# Fitting a nanobody to a Flavobacterium DUF4296 protein

A tyrosine on a loop of the target, a DUF4296 domain-containing protein from Flavobacterium, meets all of the starting nanobody's N-terminus, CDR1 and CDR3. Nearby helices offer more aromatic rings and several acidic side chains. Structures and outcomes here are computed, not measured: every verdict on binding comes from a predicted interface.

Target sequence: MKLKIVYILLLSFFSCQKNKHIQDNKANINSEEVITINQITTIKDTLAYNIRKKGDRDSYDELFYSMMESTKEESTDSVMVYSKIMAEKYHYEKAYFDYFQALCRKYNISYDYGDYSTLNLSKMDNTAKKKAIYWLNKMIKNNLITKQQYDSIKK

Starting nanobody: EVQLQASGGGFVQPGGSLRLSCAASGYTFGIYAVGWFRQAPGKEREFVSAIRWSGSSYTYYADSVKGRFTISRDNSKNTVYLQMNSLRAEDTATYYCAPAQVIDGVVEPQGKNYWGQGTQVTVSS

Here is the predicted structure of the unmutated complex.
């Protein structure tokens, strides 16, 4: 009961800020801008569309910050999905780093930003470690990190 | 690789103003936000303000400085500024800037070893 109430209140604060804009807009425009019953339009759905179809960097950055400020697992997974699209399909250099940051968060790997010698992958399970190494090698290939930085990582 | 250099501290009277600068040099990809932190002698380092490094210029403030301090970003200069107005004696501290992150409303450094020399702010009559 109390945990569910706290969870709902936290979602309400975050959702209230965004839902306040959505709720205020709904309250102000509910009779004039009725979306068809079968259409679902949210700020998240609009950002997702712009990312997938247009590679829109502003939409991606907004989604990135929204998701990374939450500790929910599905938020971390969402960042990994969209950052991979932005990096590989739309060549957004930042998104390569964003994917790796989210991957590290998913597996509880912390390191000091900019100092790869503080990064330790040795405790990751084999599947997760292969994914991390695969992505780091993509970053090398794209000249985003150096071989020396990569070699400094404890694996 | 990345260095964040804080500057612009000084001596100021109560009620006065001061502007701090945090200049980033080197490779800045992967910075989530830039945060200002401060430490007075004999006290723990505390959060002051932070700003997102990319996307919208969303800002974060500690309650003790809200309404008096304004953080801003100039991407053309890779620099973050902290405008400090209505300064009080309790604002006296060494001010540091560092890469920062925000999780569930809590702002914290993106690493443990970004505390360079800082810049001294002294507010005294």
């Amino acid at each position: 009961m109390k945990l569910k109430i706290v969870y709902i209140l936290l979602l309400s604060f975050f959702s209230c800020q965004k839902n306040k804009h959505i709720q205020d807009n709904k309250a102000n425009i509910n009779s004039e801008e009725v979306i068809t019953i079968n259409q679902i339009t949210t700020i998240k759905d609009t950002l997702a569309y712009n990312i997938r179809k247009k590679g829109d960097r502003d939409s991606y950055d907004e989604l990135f910050y929204s998701m990374m400020e939450s500790t929910k697992e599905e938020s971390t997974d969402s960042v990994m999905v969209y950052s991979k699209i932005m990096a590989e399909k739309y060549h957004y250099e930042k998104a390569y780093f964003d994917y790796f940051q989210a991957l590290c968060r998913k597996y509880n790997i912390s390191y000091d930003y900019g100092d790869y010698s503080t990064l330790n992958l040795s405790k990751m399970d084999n599947t997760a470690k292969k994914k991390a190494i695969y992505w780091l090698n993509k970053m090398i290939k794209n000249n985003l990190i150096t071989k020396q930085q990569y070699d400094s990582i404890k694996k | 690789e990345v260095q964040l250099q804080a500057s612009g501290g000084g001596f100021v009277q109560p009620g006065g103003s001061l502007r701090l600068s945090c200049a980033a040099s080197g490779y800045t990809f992967g910075i989530y936000a830039v945060g200002w932190f401060r430490q007075a002698p004999g006290k723990e380092r505390e959060f002051v303000s932070a700003i997102r490094w990319s996307g919208s210029s969303y800002t974060y403030y500690a309650d003790s400085v809200k309404g008096r301090f304004t953080i801003s970003r100039d991407n053309s200069k890779n620099t973050v500024y902290l405008q400090m107005n209505s300064l009080r004696a309790e604002d006296t501290a060494t001010y540091y800037c560092a890469p920062a992150q925000v999780i569930d409303g809590v702002v914290e450094p993106q690493g443990k070893n970004y505390w360079g020399q800082g810049t001294q702010v002294t507010v005294s009559s």

Numbering runs sequentially along each chain, without an antibody scheme. Mutations are always in the binder, and each candidate is compared with the parent sequence, the best design so far.

## 1. Arg52→Met

Arg52, in CDR2, lies against target Tyr65 and forms a salt bridge with target Glu69. The candidate scores far below the parent sequence and has no reliable docked position. Methionine is long but uncharged, so losing the salt bridge is the likely cause.

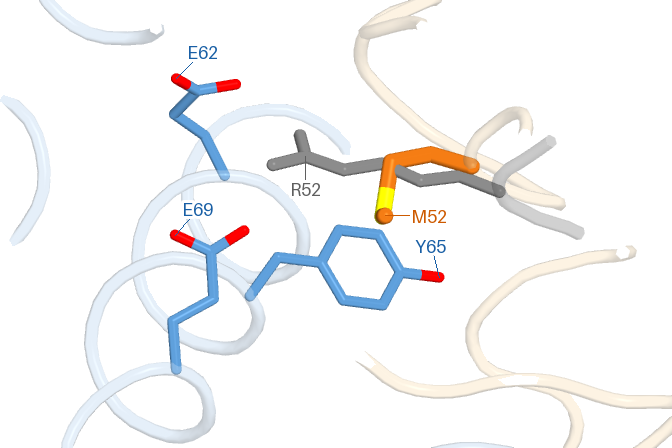
Arg52→Met near target Glu62, Tyr65 and Glu69, with the old side chain gray, the new one orange and target residues blue. In every panel, a dashed line is a polar contact in that particular model; the text counts only contacts that most of the models share.

## 2. Ile31→Ser + Arg52→Lys + Ser54→Leu

Ile31 touches target Tyr113, Arg52 pairs with target Glu69, and Ser54 hydrogen-bonds to target Tyr65. Predicted affinity is much lower, and the model cannot place the binder with confidence. Lysine preserves the charge, but its companion mutations prevent a separate verdict on it.

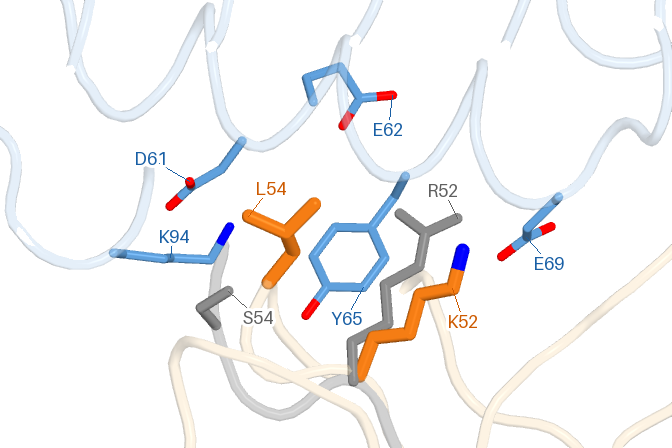
Ser54→Leu and Arg52→Lys, laid onto the parent's pose, with target Asp61, Glu62, Tyr65, Glu69 and Lys94.

## 3. Ile103→Val

Ile103, in CDR3, rests on target Thr71. The modelled interface holds about level. Valine only grazes target Glu69 and Thr71, suggesting that isoleucine's extra carbon contributes little.

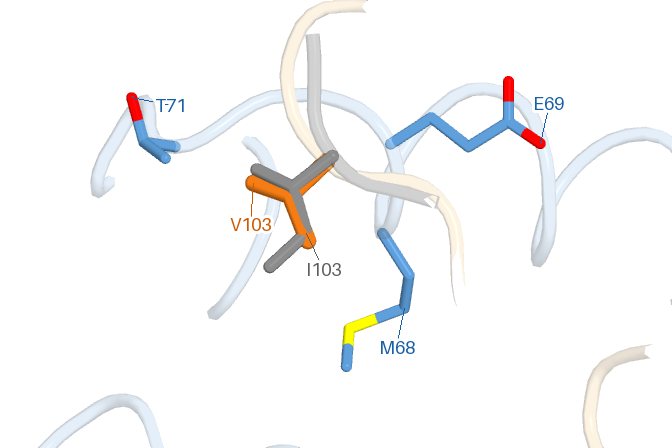
Ile103→Val beside target Met68, Glu69 and Thr71.

## 4. Pro99→Glu

Pro99, early in CDR3, contacts target Tyr113. This candidate scores below the parent sequence. Glutamate keeps that contact, but the binder shifts, and its Ile103 and Asp104 lose target Thr71. Proline's rigidity may help position the loop.

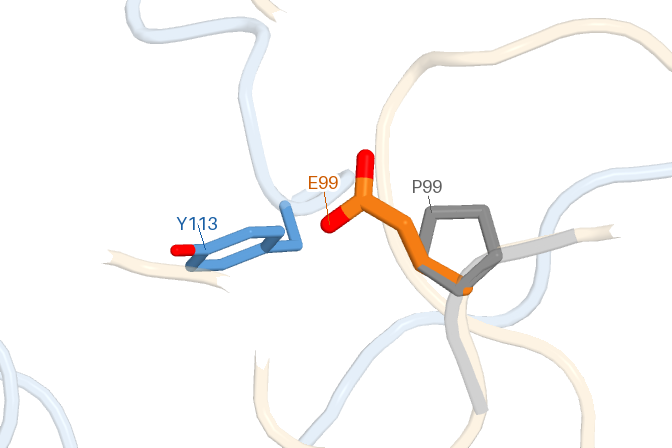
Pro99→Glu at target Tyr113, with the old binder laid onto the new pose.

## 5. Phe29→Pro + Val102→Ile + Lys112→Thr

Phe29, in CDR1, lies across target Glu93, Lys94 and Phe97. Val102 touches target Glu69, and Lys112's backbone hydrogen-bonds to target Asp112. Predicted affinity is essentially unchanged.

Pro29 retains only target Phe97, Ile102 stays on Glu69, and Thr112 adds a side-chain bond to Asp112. Binder Tyr27 gains a hydrogen bond while Tyr32 and Gly55 lose bonds, so the changes may cancel.

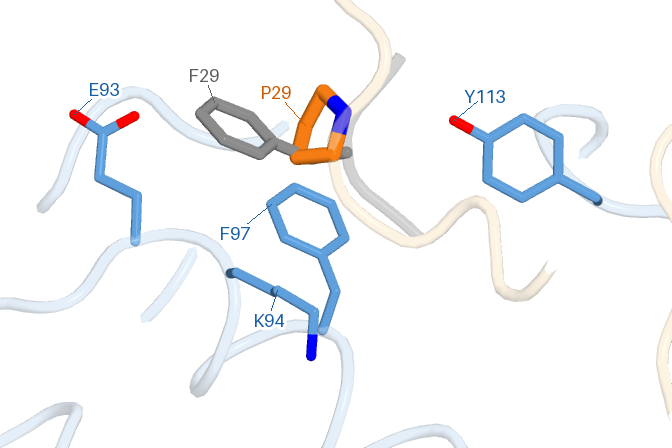
Phe29→Pro with target Glu93, Lys94, Phe97 and Tyr113.

## 6. Ile31→Thr + Arg52→Ser + Val102→Leu

Ile31 contacts target Tyr113, while Arg52 and Val102 both meet target Glu69. The modelled interface deteriorates sharply, leaving no dependable pose. Removing the arginine could be enough, judging by candidate 1, though nothing is isolated here.

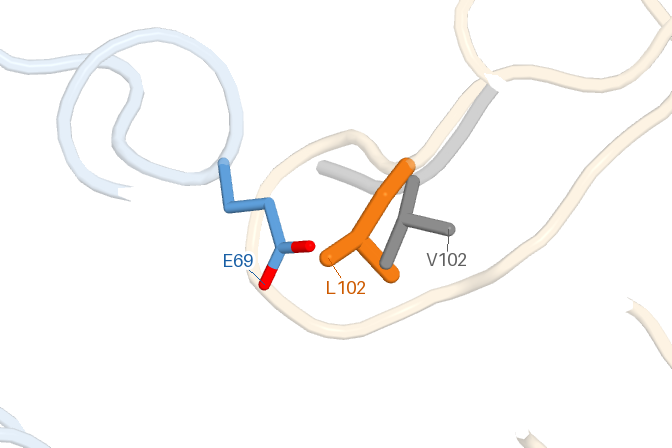
Val102→Leu, laid onto the parent's pose, beside target Glu69.

## 7. Arg52→Gln

Arg52 engages both Tyr65 and Glu69 on the target. With glutamine, predicted affinity is far lower. The contact with Tyr65 survives but the salt bridge does not, pointing to the Glu69 pairing as the more valuable interaction.

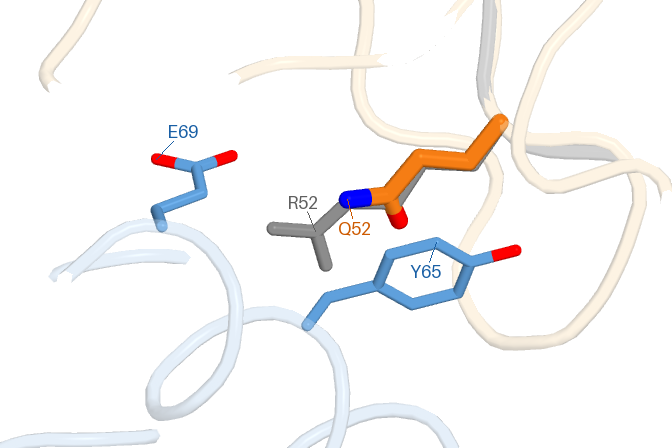
Arg52→Gln with target Tyr65 and Glu69, the old binder laid onto the new pose.

## 8. Tyr27→Trp + Gly55→Arg + Val102→Ile

Tyr27 touches target Phe97 and Leu144 and hydrogen-bonds to Tyr113 and the Leu144 backbone. Gly55's backbone bonds to target Asp61, and Val102 sits against target Glu69. The combination scores below the parent sequence.

Trp27 keeps the packing without the hydrogen bonds, Arg55 trades Asp61 for a salt bridge with target Asp58, and Ile102 remains in place. Binder Tyr32 and Ser54 also lose bonds, which the new bridge apparently cannot repay.

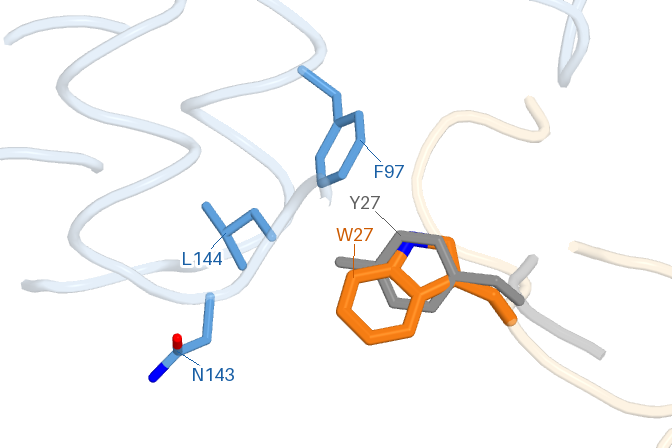
Tyr27→Trp among target Phe97, Asn143 and Leu144.

## 9. Tyr32→Ser + Val102→Pro + Lys112→Asn

Tyr32, in CDR1, nestles against target Phe64 and Tyr65 and hydrogen-bonds to Glu69. Val102 also touches that glutamate, and Lys112's backbone bonds to target Asp112. Predicted affinity is much lower.

Pro102 keeps its contact, but Ser32 and Asn112 merely brush the target, and CDR2 loses contacts. Removing a ring from this aromatic patch is a plausible cause, though untested alone.

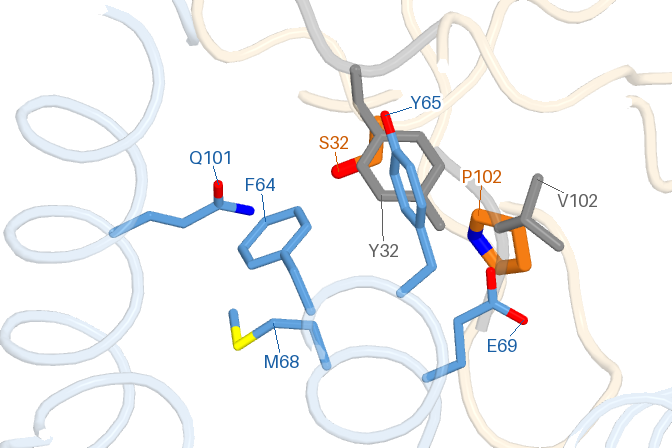
Tyr32→Ser and Val102→Pro with target Phe64, Tyr65, Met68, Glu69 and Gln101.

## 10. Arg52→Tyr

Here tyrosine replaces the arginine that spans target Tyr65 and Glu69. The candidate scores far below the parent sequence. Tyr52 touches Tyr65 and hydrogen-bonds to Glu69, but the pose moves and binder Tyr32 loses its own Glu69 bond. A neutral donor seems a poor substitute for arginine's charged tip.

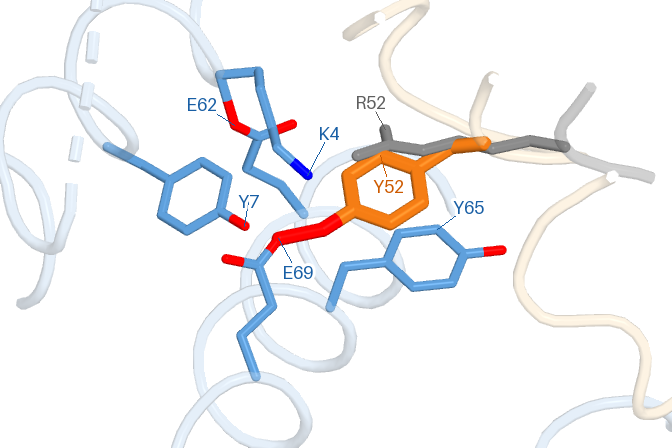
Arg52→Tyr with target Lys4, Tyr7, Glu62, Tyr65 and Glu69.

## 11. Phe29→Tyr + Ile31→Tyr + Val102→Thr

Phe29 covers target Glu93, Lys94 and Phe97, Ile31 meets target Tyr113, and Val102 meets target Glu69. The modelled interface deteriorates badly.

Each replacement keeps those side-chain contacts, and Tyr29 adds a hydrogen bond to Glu93. However, binder Val2 and Pro99 lose target Tyr113, and Tyr27 loses target Phe97. The added bulk may displace neighbors.

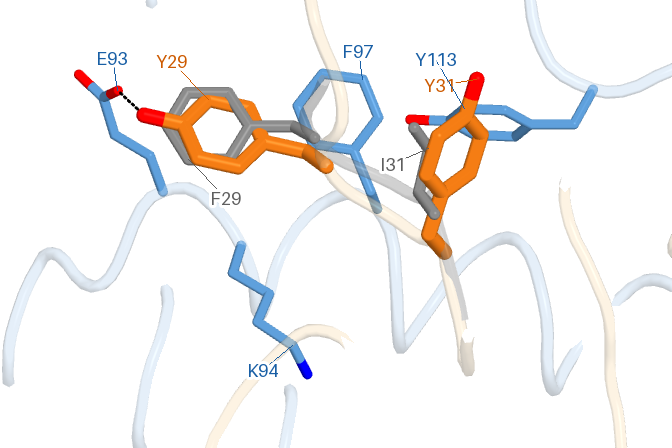
Phe29→Tyr and Ile31→Tyr with target Glu93, Lys94, Phe97 and Tyr113.

## 12. Ile103→Tyr

Ile103's target partner is Thr71. This candidate scores above the parent sequence and takes its place. Tyr103 keeps Thr71 and reaches target Arg105 as well. Aromatic rings sit favorably against arginine, and that extra reach probably outweighs hydrogen bonds lost at binder Ser54 and Asp104.

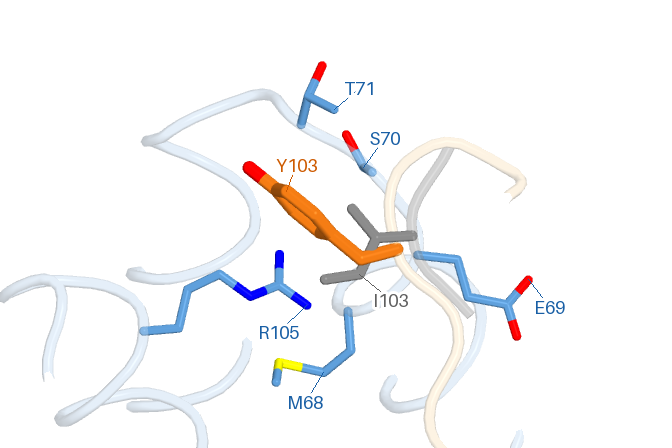
Ile103→Tyr with target Met68, Glu69, Ser70, Thr71 and Arg105.

## 13. Phe29→Tyr + Gly30→Trp + Tyr103→Glu

Phe29 now touches target Glu93 and Phe97, Gly30's backbone bonds to target Tyr113, and Tyr103 contacts target Thr71 and Arg105. Predicted affinity stays about the same, so the parent sequence stands.

In a shifted pose, Tyr29 bonds to target Glu93, Trp30 meets Phe97, Tyr113 and Gly114, and Glu103 forms a salt bridge with Arg105. Binder Val2, Tyr27 and Ile31 lose contacts with Tyr113, perhaps offsetting those gains.

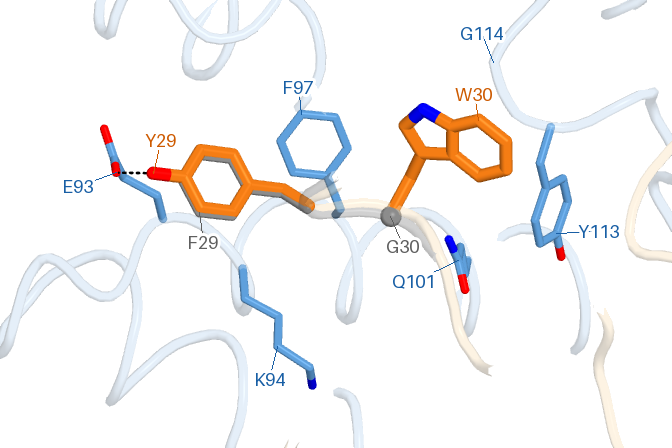
Phe29→Tyr and Gly30→Trp with target Glu93, Lys94, Phe97, Gln101, Tyr113 and Gly114, the old binder laid onto the new pose.

## 14. Phe29→Pro + Val34→Ile + Lys112→Ser

Phe29 rests on target Glu93 and Phe97, Val34 has no consistent target partner, and Lys112's backbone bonds to target Asp112. The modelled interface improves, and all three mutations carry forward.

Pro29 touches target Phe97 and makes a backbone bond to Tyr113, Ser112 adds a side-chain bond to Asp112, and Ile34 still lacks steady contact. Binder Tyr27 gains a bond to target Glu93. Candidate 5 made similar contacts without benefit, so the source of the gain is unclear.

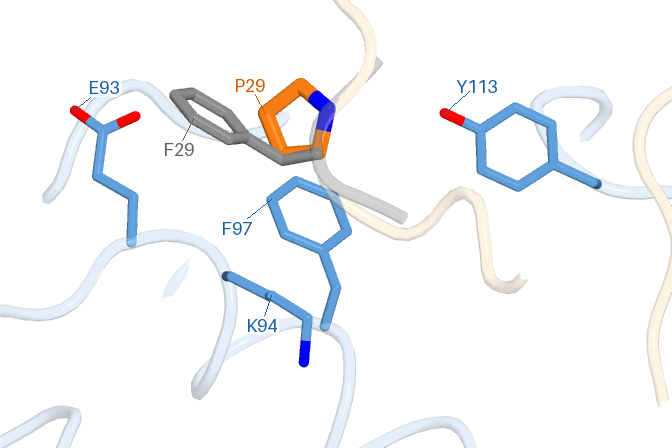
Phe29→Pro beside target Glu93, Lys94, Phe97 and Tyr113.

## 15. Ser112→Arg

Ser112 hydrogen-bonds to target Asp112 through backbone and side chain. Predicted affinity is higher with arginine, making this the parent sequence. The pose adjusts, and Arg112 lies against the aspartate in a salt bridge. The original lysine formed no such bridge, so arginine's shape probably matters alongside its charge.

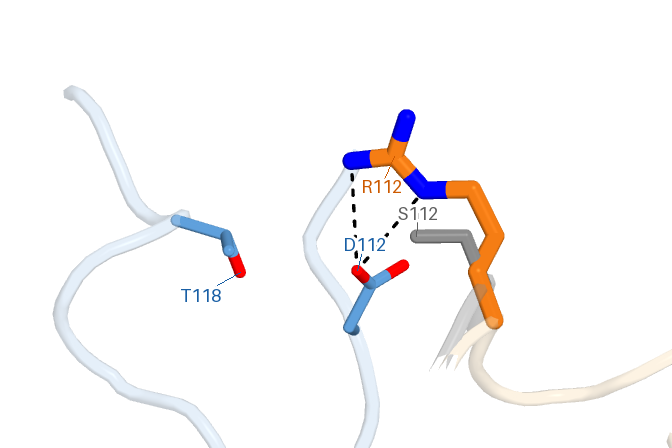
Ser112→Arg with target Asp112 and Thr118.

## 16. Pro29→Tyr

Pro29 sits against target Phe97. The candidate scores far below the parent sequence. Tyr29 spreads across target Glu93, Lys94 and Phe97 and takes over the Glu93 hydrogen bond from binder Tyr27. The pose shifts, and binder Val102 loses its bond to target Arg105. The ring's extra contacts seem to come at its neighbors' expense, echoing candidates 11 and 13.

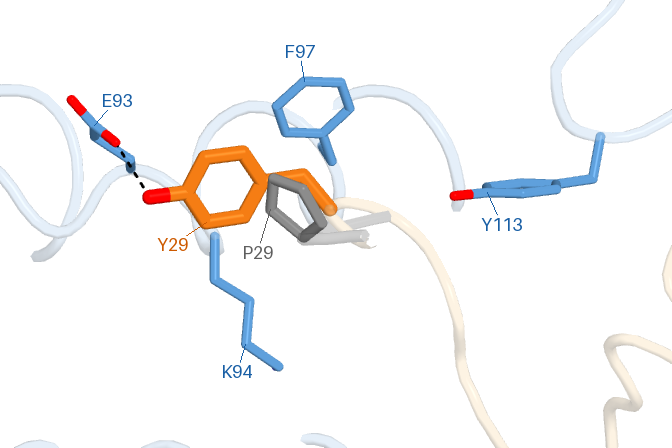
Pro29→Tyr with target Glu93, Lys94, Phe97 and Tyr113.

## What the predictions favor

Candidate 15 is the best overall, scoring far above the start with a confidently modelled interface. It carries Phe29→Pro + Val34→Ile + Ile103→Tyr + Lys112→Arg.

Final nanobody: EVQLQASGGGFVQPGGSLRLSCAASGYTPGIYAIGWFRQAPGKEREFVSAIRWSGSSYTYYADSVKGRFTISRDNSKNTVYLQMNSLRAEDTATYYCAPAQVYDGVVEPQGRNYWGQGTQVTVSS

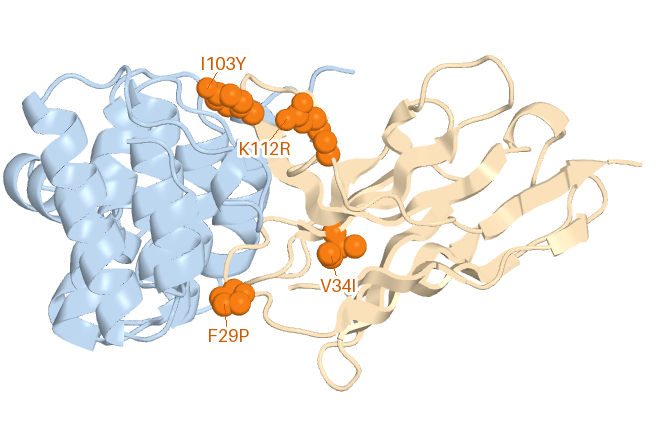
The final complex, target pale blue and binder pale orange, with side chains that differ from the start as orange spheres.

The predictions favor arginine at binder positions 52 and 112, paired with target Glu69 and Asp112, and tyrosine at 103, reaching target Arg105. They also support keeping Pro99 against target Tyr113 and, less directly, Tyr32 against target Phe64 and Tyr65. Beside target Phe97, they prefer compact proline to tyrosine at binder position 29.

Above all, avoid neutral replacements for Arg52. Be wary too of glutamate at 99, and of bulky CDR1 side chains that gain contacts while their neighbors lose hold of the target.